# Side-chain swaps in a minibinder for a transcriptional repressor

A tyrosine on a loop offers the largest ring at this site, among leucines, threonines and charges of both signs. The target is a transcriptional repressor from the Terrabacteria group, possibly a single domain of it, and the binder is a helical protein of 73 residues.

Target sequence: MQRRNTKQRTLVLDAVRSRNDHPTAEDIYLDVRRQDDKISRATVYRNLRLLEDTHAITCVKAPGGDRFDLRLDAHAHVVCTECGAVIDATLPYDESADDAVATGTGYTVTGHSTIFTGICPNCQRTGNPEQ

Starting binder: SEEEEERLYRELLRDPEARREGRRLAEENMYEEPLGVLYYLMARAKKRGDYEAYKAVRRIFFRKLREFRRRQQ

This is the structural model for those sequences.
């Protein structure tokens, strides 16, 4: 029992590690199913949560559903509102924003995450008449 | 101070639980081991509600992460 659970968890981790495009849980499920055609969506989703809880991966809360990321550092993302693609933004983490919010609200600010929304270059070409 | 932060950094790296879990995290995420240790301690402090420790460790983590990324270029 524990050996099979460990194998399934490793398959899920490897699927996240093999990508850098911020896959959805469904993307990961489809990848894992190629290796274990009997695995359920529920099992994959449970293992993603376990991996997040143990800090092996992170979850990016994005429009259109959660995305998964091997990177553990706090950073910003850009989400395409047309196709749902997610990329890393190139902005460093701004600690002064945490301080300003704490000062203005009296909260102990433990951090923030930044999601930019926009239209990716591919969607600009295919969905934009200026293309 | 810079001296106090460096002393804290060295002390943090000696935590036995963080060394075990941080080594795994570093390997899994292609970090140097100290980054894995700092990340683990950061996450642990947050889970425990020790927000002062969390912020102190996070400051060191981001500084060391920026240094690490600079070396990878």
């Amino acid at each position: 029992m524990q050996r099979r659970n460990t194998k399934q968890r490793t398959l899920v981790l490897d699927a996240v590690r093999s990508r850098n495009d911020h896959p959805t849980a469904e993307d990961i499920y489809l990848d894992v199913r190629r290796q274990d055609d009997k695995i359920s969506r529920a099992t994959v989703y449970r293992n993603l949560r376990l991996l997040e809880d143990t800090h092996a991966i992170t979850c990016v809360k994005a429009p259109g559903g959660d995305r998964f990321d091997l990177r553990l550092d706090a950073h910003a993302h850009v989400v395409c509102t047309e196709c749902g693609a997610v990329i890393d933004a190139t902005l460093p983490y701004d600690e002064s924003a945490d301080d300003a919010v704490a000062t203005g609200t009296g909260y102990t600010v433990t951090g923030h995450s930044t999601i930019f929304t926009g239209i990716c270059p591919n969607c600009q070409r295919t969905g934009n008449p200026e293309q | 101070s810079e001296e106090e932060e460096e002393r804290l950094y060295r002390e943090l790296l000696r935590d036995p639980e963080a060394r075990r879990e941080g080594r795994r995290l570093a390997e899994e995420n292609m970090y140097e081991e100290p980054l894995g240790v700092l990340y683990y301690l950061m996450a642990r402090a947050k889970k425990r509600g020790d927000y002062e420790a969390y912020k102190a460790v996070r400051r060191i983590f981001f500084r060391k992460l920026r240094e690490f990324r600079r070396r990878q270029q």

All structures and outcomes here are computed, not measured, and real binding may differ. Each variant swaps binder residues and is compared with the baseline, the best design so far. The first baseline is the starting binder, which has no reliably predicted position on the target.

## Lys55 to Glu and Phe61 to Met

Q: Are these swaps neutral as far as predicted binding goes?

A: No, they are predicted to be detrimental. Both lie in helix 4, but neither design docks convincingly, so contacts cannot explain the decline. The baseline stays.

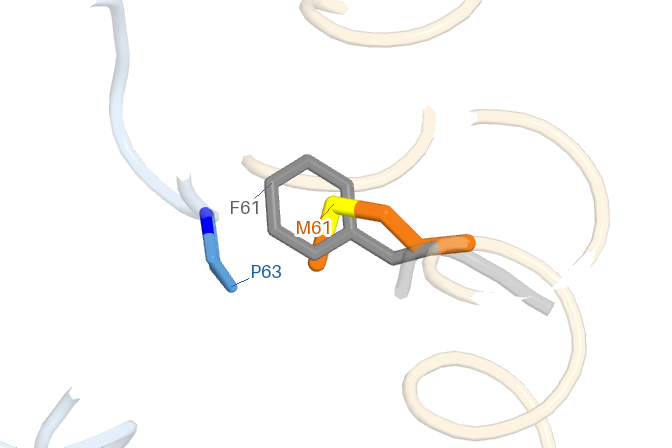
Phe61 to Met near target Pro63, with the old binder laid onto the new pose (old side chain gray, new orange, target blue). In every panel, a dashed line is a polar contact in that particular model; the text goes by what most predictions agree on, which may be fewer bonds.

## Tyr54 to Phe and Leu65 to Arg

Q: If this variant were made, would it be expected to lose grip on the target?

A: No, its modelled grip stays about the same. Helix 4 loses a hydroxyl and gains a positive charge, yet the binder's placement remains uncertain. Neither swap is kept.

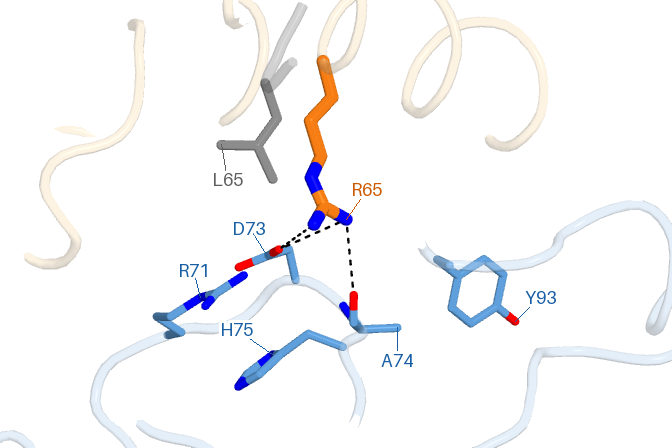
Leu65 to Arg with target Arg71, Asp73, Ala74, His75 and Tyr93.

## Asn29 to Arg and Lys55 to Phe

Q: With these swaps, does the modelled binder become less sticky?

A: No, it is predicted to become far stickier, and a defined interface appears. Arg29 in helix 2 hydrogen-bonds to target Thr58 and the backbone of target His55, Ala56, Ile57, Leu70 and Arg71, while lying against target Ala56, Ile57, Leu70 and Leu72. Arginine has more reach and more hydrogen-bond donors than asparagine, which probably suits these loops.

Phe55 in helix 4 rests its uncharged ring on target Thr108, Val109 and Thr110. The credit cannot be divided, and both swaps enter the baseline.

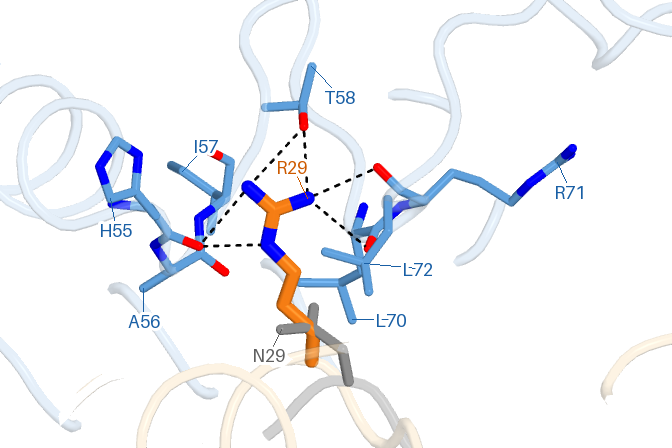
Asn29 to Arg among target His55 through Thr58 and Leu70 through Leu72.

## Leu25 to Ile and Phe62 to Arg

Q: Is it true that this pair would leave predicted binding unaffected?

A: No, predicted binding rises sharply. Ile25 in helix 2 meets target His55, as leucine does. Arg62 in helix 4 preserves the packing against target Tyr93 and Glu95 and adds a salt bridge to the latter, although binder Arg58 loses its bonds to both. The new charge pairing may help, but its effect is not isolated. Both swaps carry forward.

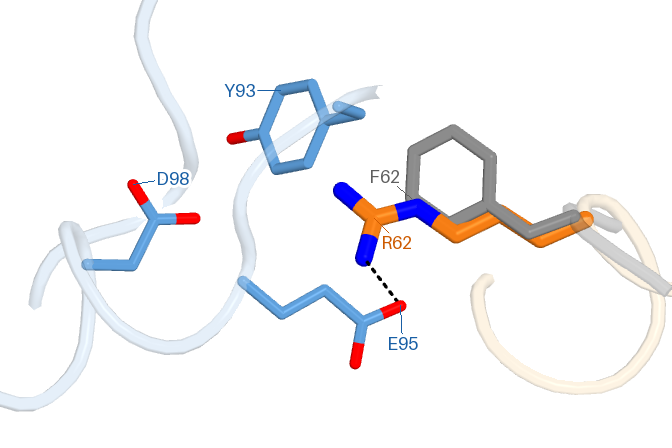
Phe62 to Arg beside target Tyr93, Glu95 and Asp98.

## Arg24 to Ser and Arg69 to Ile

Q: Is replacing these arginines neutral for computed binding?

A: No, it is predicted to be very detrimental, leaving no dependable docking. In the baseline, Arg24 in helix 2 leans on target Thr54 and hydrogen-bonds to its backbone, while Arg69 in helix 4 forms a salt bridge with target Asp73. These bonds may outweigh repulsion from nearby target Arg9 and Arg71. Both arginines stay.

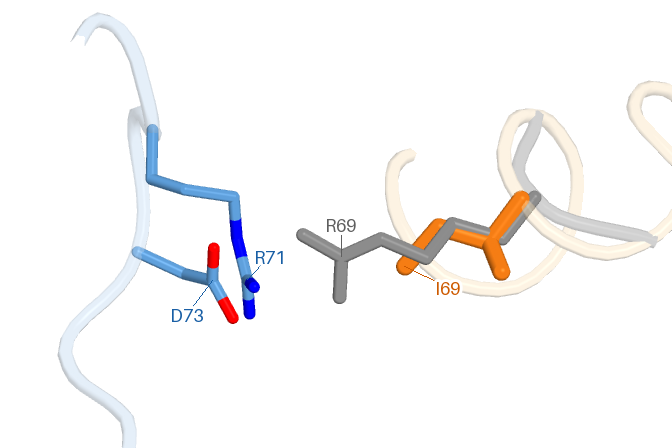
Arg69 to Ile, laid onto the earlier pose, near target Arg71 and Asp73.

## Arg29 to Asp and Tyr39 to Val

Q: Would a binder with these swaps lose grip?

A: Yes, its predicted grip loosens greatly, and its position becomes unclear. Short, negative aspartate cannot donate the hydrogen bonds that binder Arg29 gives the target backbone. In helix 3, valine removes a ring that covers target His55 and Leu72. Either loss could matter, and the baseline stands.

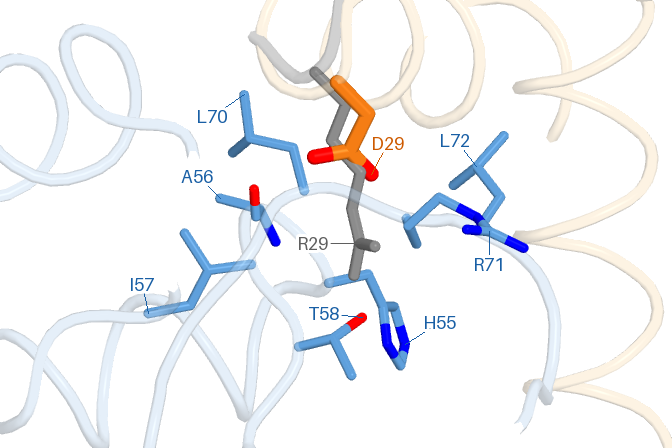
Arg29 to Asp, overlaid on the earlier pose, with target His55 through Thr58 and Leu70 through Leu72.

## Arg24 to Leu and Glu27 to Arg

Q: Do these helix 2 swaps make the binder less sticky?

A: Yes, much less sticky in the prediction, with no settled placement. Leucine's side chain cannot hydrogen-bond to target Thr54. Binder Glu27 only grazes target Arg17, but arginine there could introduce repulsion. Both swaps are dropped.

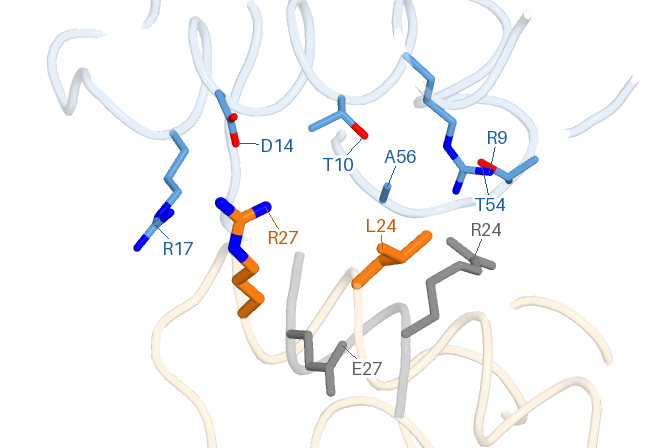
Arg24 to Leu and Glu27 to Arg near target Arg9, Asp14, Arg17 and Thr54.

## Arg24 to Gln and Tyr40 to Glu

Q: Would this variant leave binding unaffected?

A: No, computed binding drops steeply and the docking becomes unreliable. Glutamine can donate hydrogen bonds but may be too short to reach target Thr54. Tyr40 in helix 3 merely brushes target His55, though placing a charge there could also cost something. The baseline is unchanged.

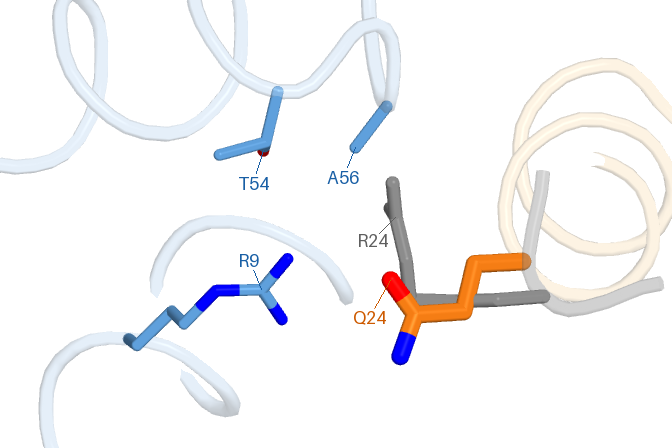
Arg24 to Gln, superimposed on the earlier pose, with target Arg9, Thr54 and Ala56.

## Glu28 to Asp and Phe61 to Leu

Q: Are these conservative swaps neutral for binding?

A: No, the predicted harm is large, and no clear interface remains. Glu28 in helix 2 forms a salt bridge with target Arg9 and lies against target Leu13 and Ala56. Binder Phe61 rests on target Leu72 and Asp73. The replacements preserve charge and nonpolar character, respectively, suggesting that reach or shape matters. Neither is retained.

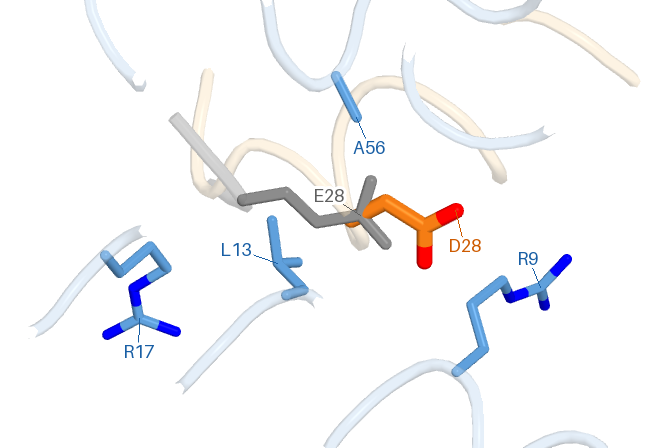
Glu28 to Asp with target Arg9, Leu13, Arg17 and Ala56.

## Leu35 to Phe and Arg69 to Ser

Q: If made, would this variant lose its hold?

A: Yes, its hold is expected to weaken greatly, and it cannot be placed with confidence. Serine cannot reproduce the salt bridge to target Asp73. Leu35 in helix 3 scarcely reaches target Leu72, and this pair alone cannot show what a ring there does. The baseline remains.

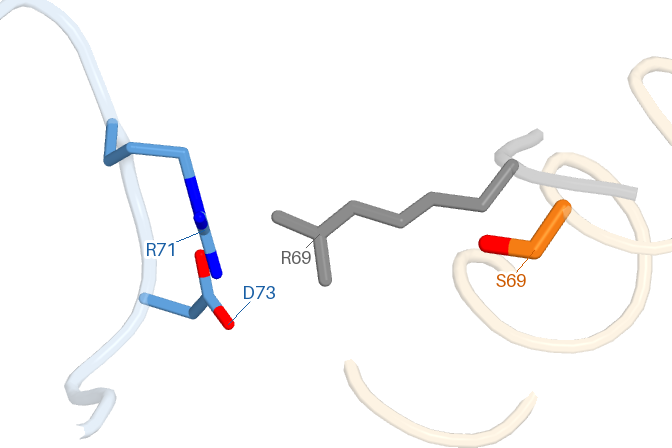
Arg69 to Ser, set onto the earlier pose, beside target Arg71 and Asp73.

## Tyr31 to Trp and Tyr54 to Asn

Q: Is the binder less sticky without these tyrosines?

A: Yes, predicted stickiness falls heavily, and the pose is in doubt. Tyr31, in a binder loop, sits against target Leu72, where tryptophan may be too bulky. Binder Tyr54 contacts target Thr110 and hydrogen-bonds to its backbone, probably beyond asparagine's reach. Both tyrosines stay.

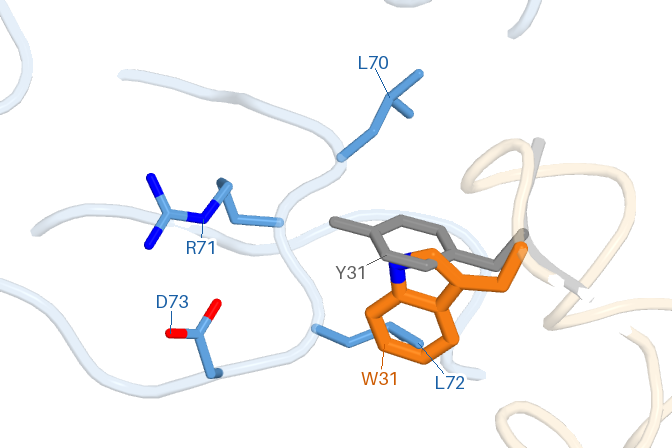
Tyr31 to Trp, laid onto the earlier pose, with target Leu70 through Asp73.

## Arg7 to Glu and Glu28 to Arg

Q: Is it true that these charge reversals leave binding unaffected?

A: No, predicted binding drops. Position 7 in helix 1 makes no lasting target contact either way. Binder Arg28 still meets target Leu13 and Ala56, and its backbone hydrogen-bonds to target Arg17. However, the salt bridge to target Arg9 disappears, as does the bond from binder Arg24 to target Thr54. Those losses plausibly explain the decline, and the baseline holds.

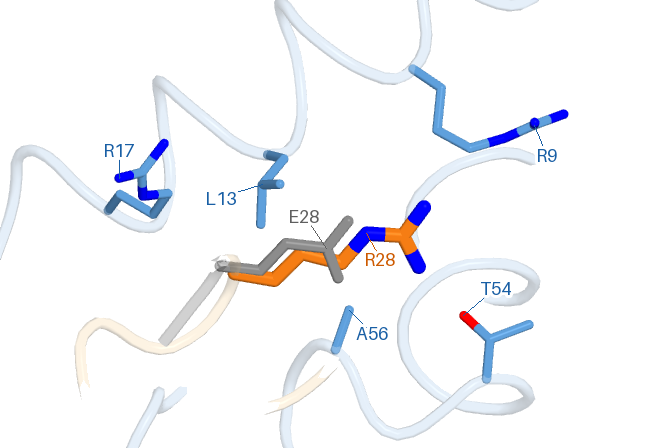
Glu28 to Arg among target Arg9, Leu13, Arg17, Thr54 and Ala56.

## Met30 to Gly and Leu35 to Phe

Q: Is this pair neutral as far as binding goes?

A: No, it is predicted to be beneficial. Met30, in a binder loop, skims target Arg17 and Leu70, whereas glycine makes no steady contact. Binder Phe35 only grazes target Leu72, like leucine before it. Binder Tyr31, however, gains a hydrogen bond to the backbone of target Leu72, perhaps because glycine lets the loop adjust.

Both swaps join the baseline. Tolerance of Phe35 here suggests that Arg69 to Ser drove the earlier setback.

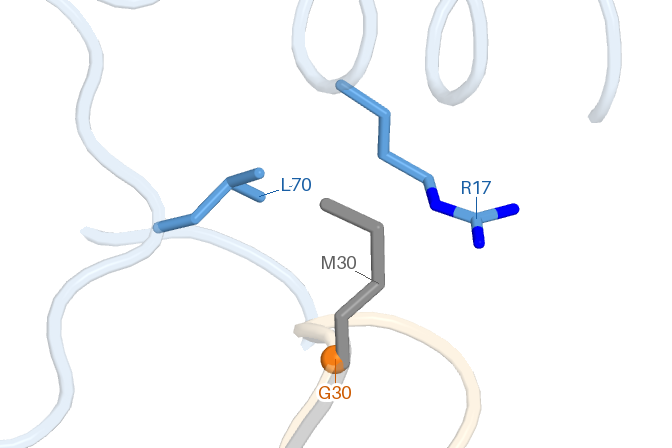
Met30 to Gly near target Arg17 and Leu70.

## Arg24 to Thr and Tyr51 to Arg

Q: Would these swaps loosen the binder's grip?

A: Yes, the modelled grip is far looser, with no trustworthy pose. Threonine probably cannot span the gap to target Thr54, and helix 4 loses a ring lying on target Thr108 and Thr110. Every replacement of binder Arg24 so far fares badly, though always alongside another swap. The baseline stays.

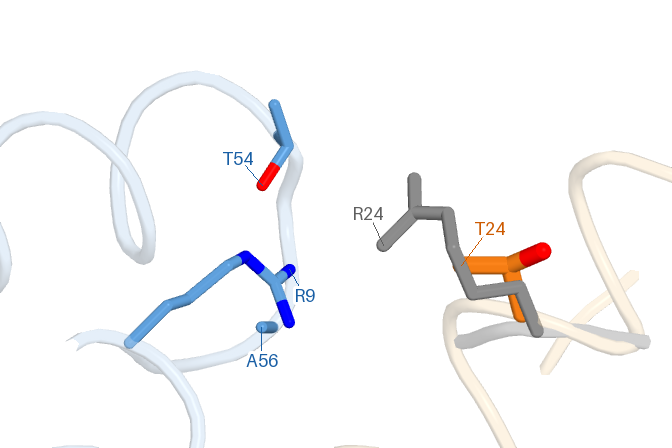
Arg24 to Thr, overlaid on the earlier pose, with target Arg9, Thr54 and Ala56.

## Tyr39 to Val and Leu65 to Met

Q: Does this variant become less sticky toward the target?

A: Yes, it is predicted to be much less sticky. Binder Val39 still reaches target Leu72 but no longer target His55, and binder Arg29 loses its bond to the backbone of target Leu70. Binder Met65 preserves leucine's contact with target Asp73, so the missing ring seems the likelier cause. Neither swap is kept.

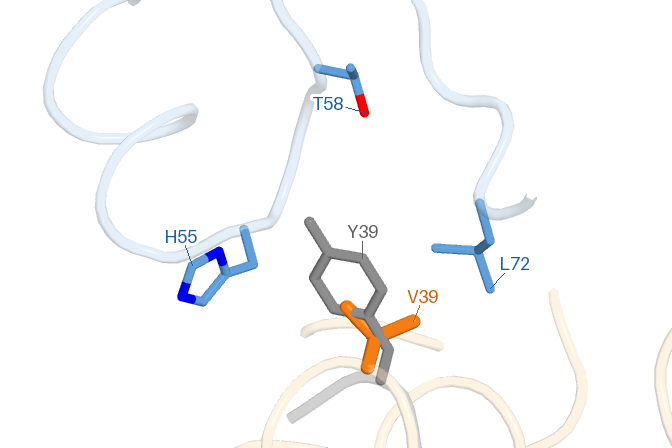
Tyr39 to Val with target His55, Thr58 and Leu72.

## Tyr54 to Leu and Leu65 to Ala

Q: Would binding be unaffected by these smaller side chains?

A: No, expected binding plunges, and the binder's location is unresolved. Leucine lacks the hydroxyl that presumably bonds to target Thr110, while alanine offers little to pack against target Asp73. The baseline stands.

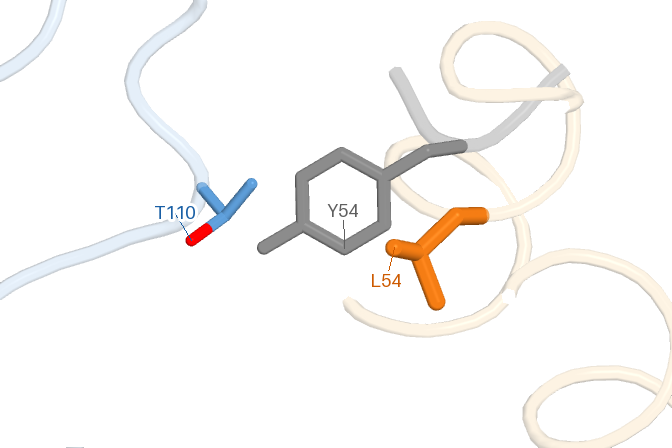
Tyr54 to Leu beside target Thr110.

## Tyr54 to His and Phe61 to Tyr

Q: Is exchanging these rings neutral for binding?

A: No, it is computed to be highly detrimental, with no convincing docking. The shorter histidine may miss the backbone of target Thr110, and tyrosine's hydroxyl may fit poorly against target Leu72 and Asp73. Neither swap carries forward.

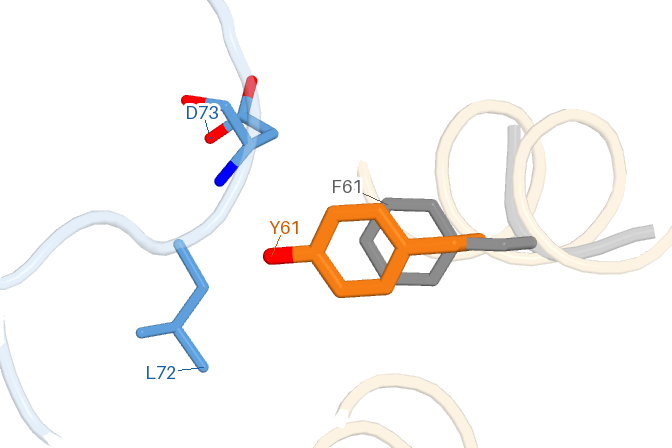
Phe61 to Tyr beside target Leu72 and Asp73.

## What this target wants from a binder

The best design carries Leu25 to Ile, Asn29 to Arg, Met30 to Gly, Leu35 to Phe, Lys55 to Phe and Phe62 to Arg. It has a confidently modelled interface and is predicted to bind far better than the start.

Final binder: SEEEEERLYRELLRDPEARREGRRIAEERGYEEPFGVLYYLMARAKKRGDYEAYFAVRRIFRRKLREFRRRQQ

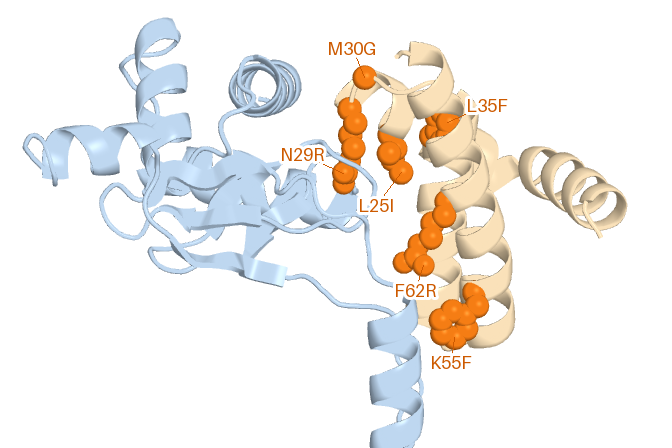
The whole final complex, with the target pale blue, the binder pale orange and side chains that differ from the start as orange spheres.

The predictions favor arginine at binder position 29, donating hydrogen bonds to the target loops around Ala56 and Leu70. Nearby, binder Ile25 and Tyr39 cover target His55, and the rings of binder Tyr31, Tyr39 and Phe61 gather around target Leu72. A second aromatic cluster, binder Tyr51, Tyr54 and Phe55, covers target Thr110, whose backbone bonds to binder Tyr54 and Arg58.

They also favor long, charged side chains: binder Glu28, Arg62 and Arg69 pair with target Arg9, Glu95 and Asp73, respectively, and binder Arg24 reaches the backbone of target Thr54.

Because the swaps come in pairs, individual preferences remain inferences. The predictions argue against shortening these charged side chains, reversing the charge at binder position 28 or 29, and replacing the interface rings, even with similar ones.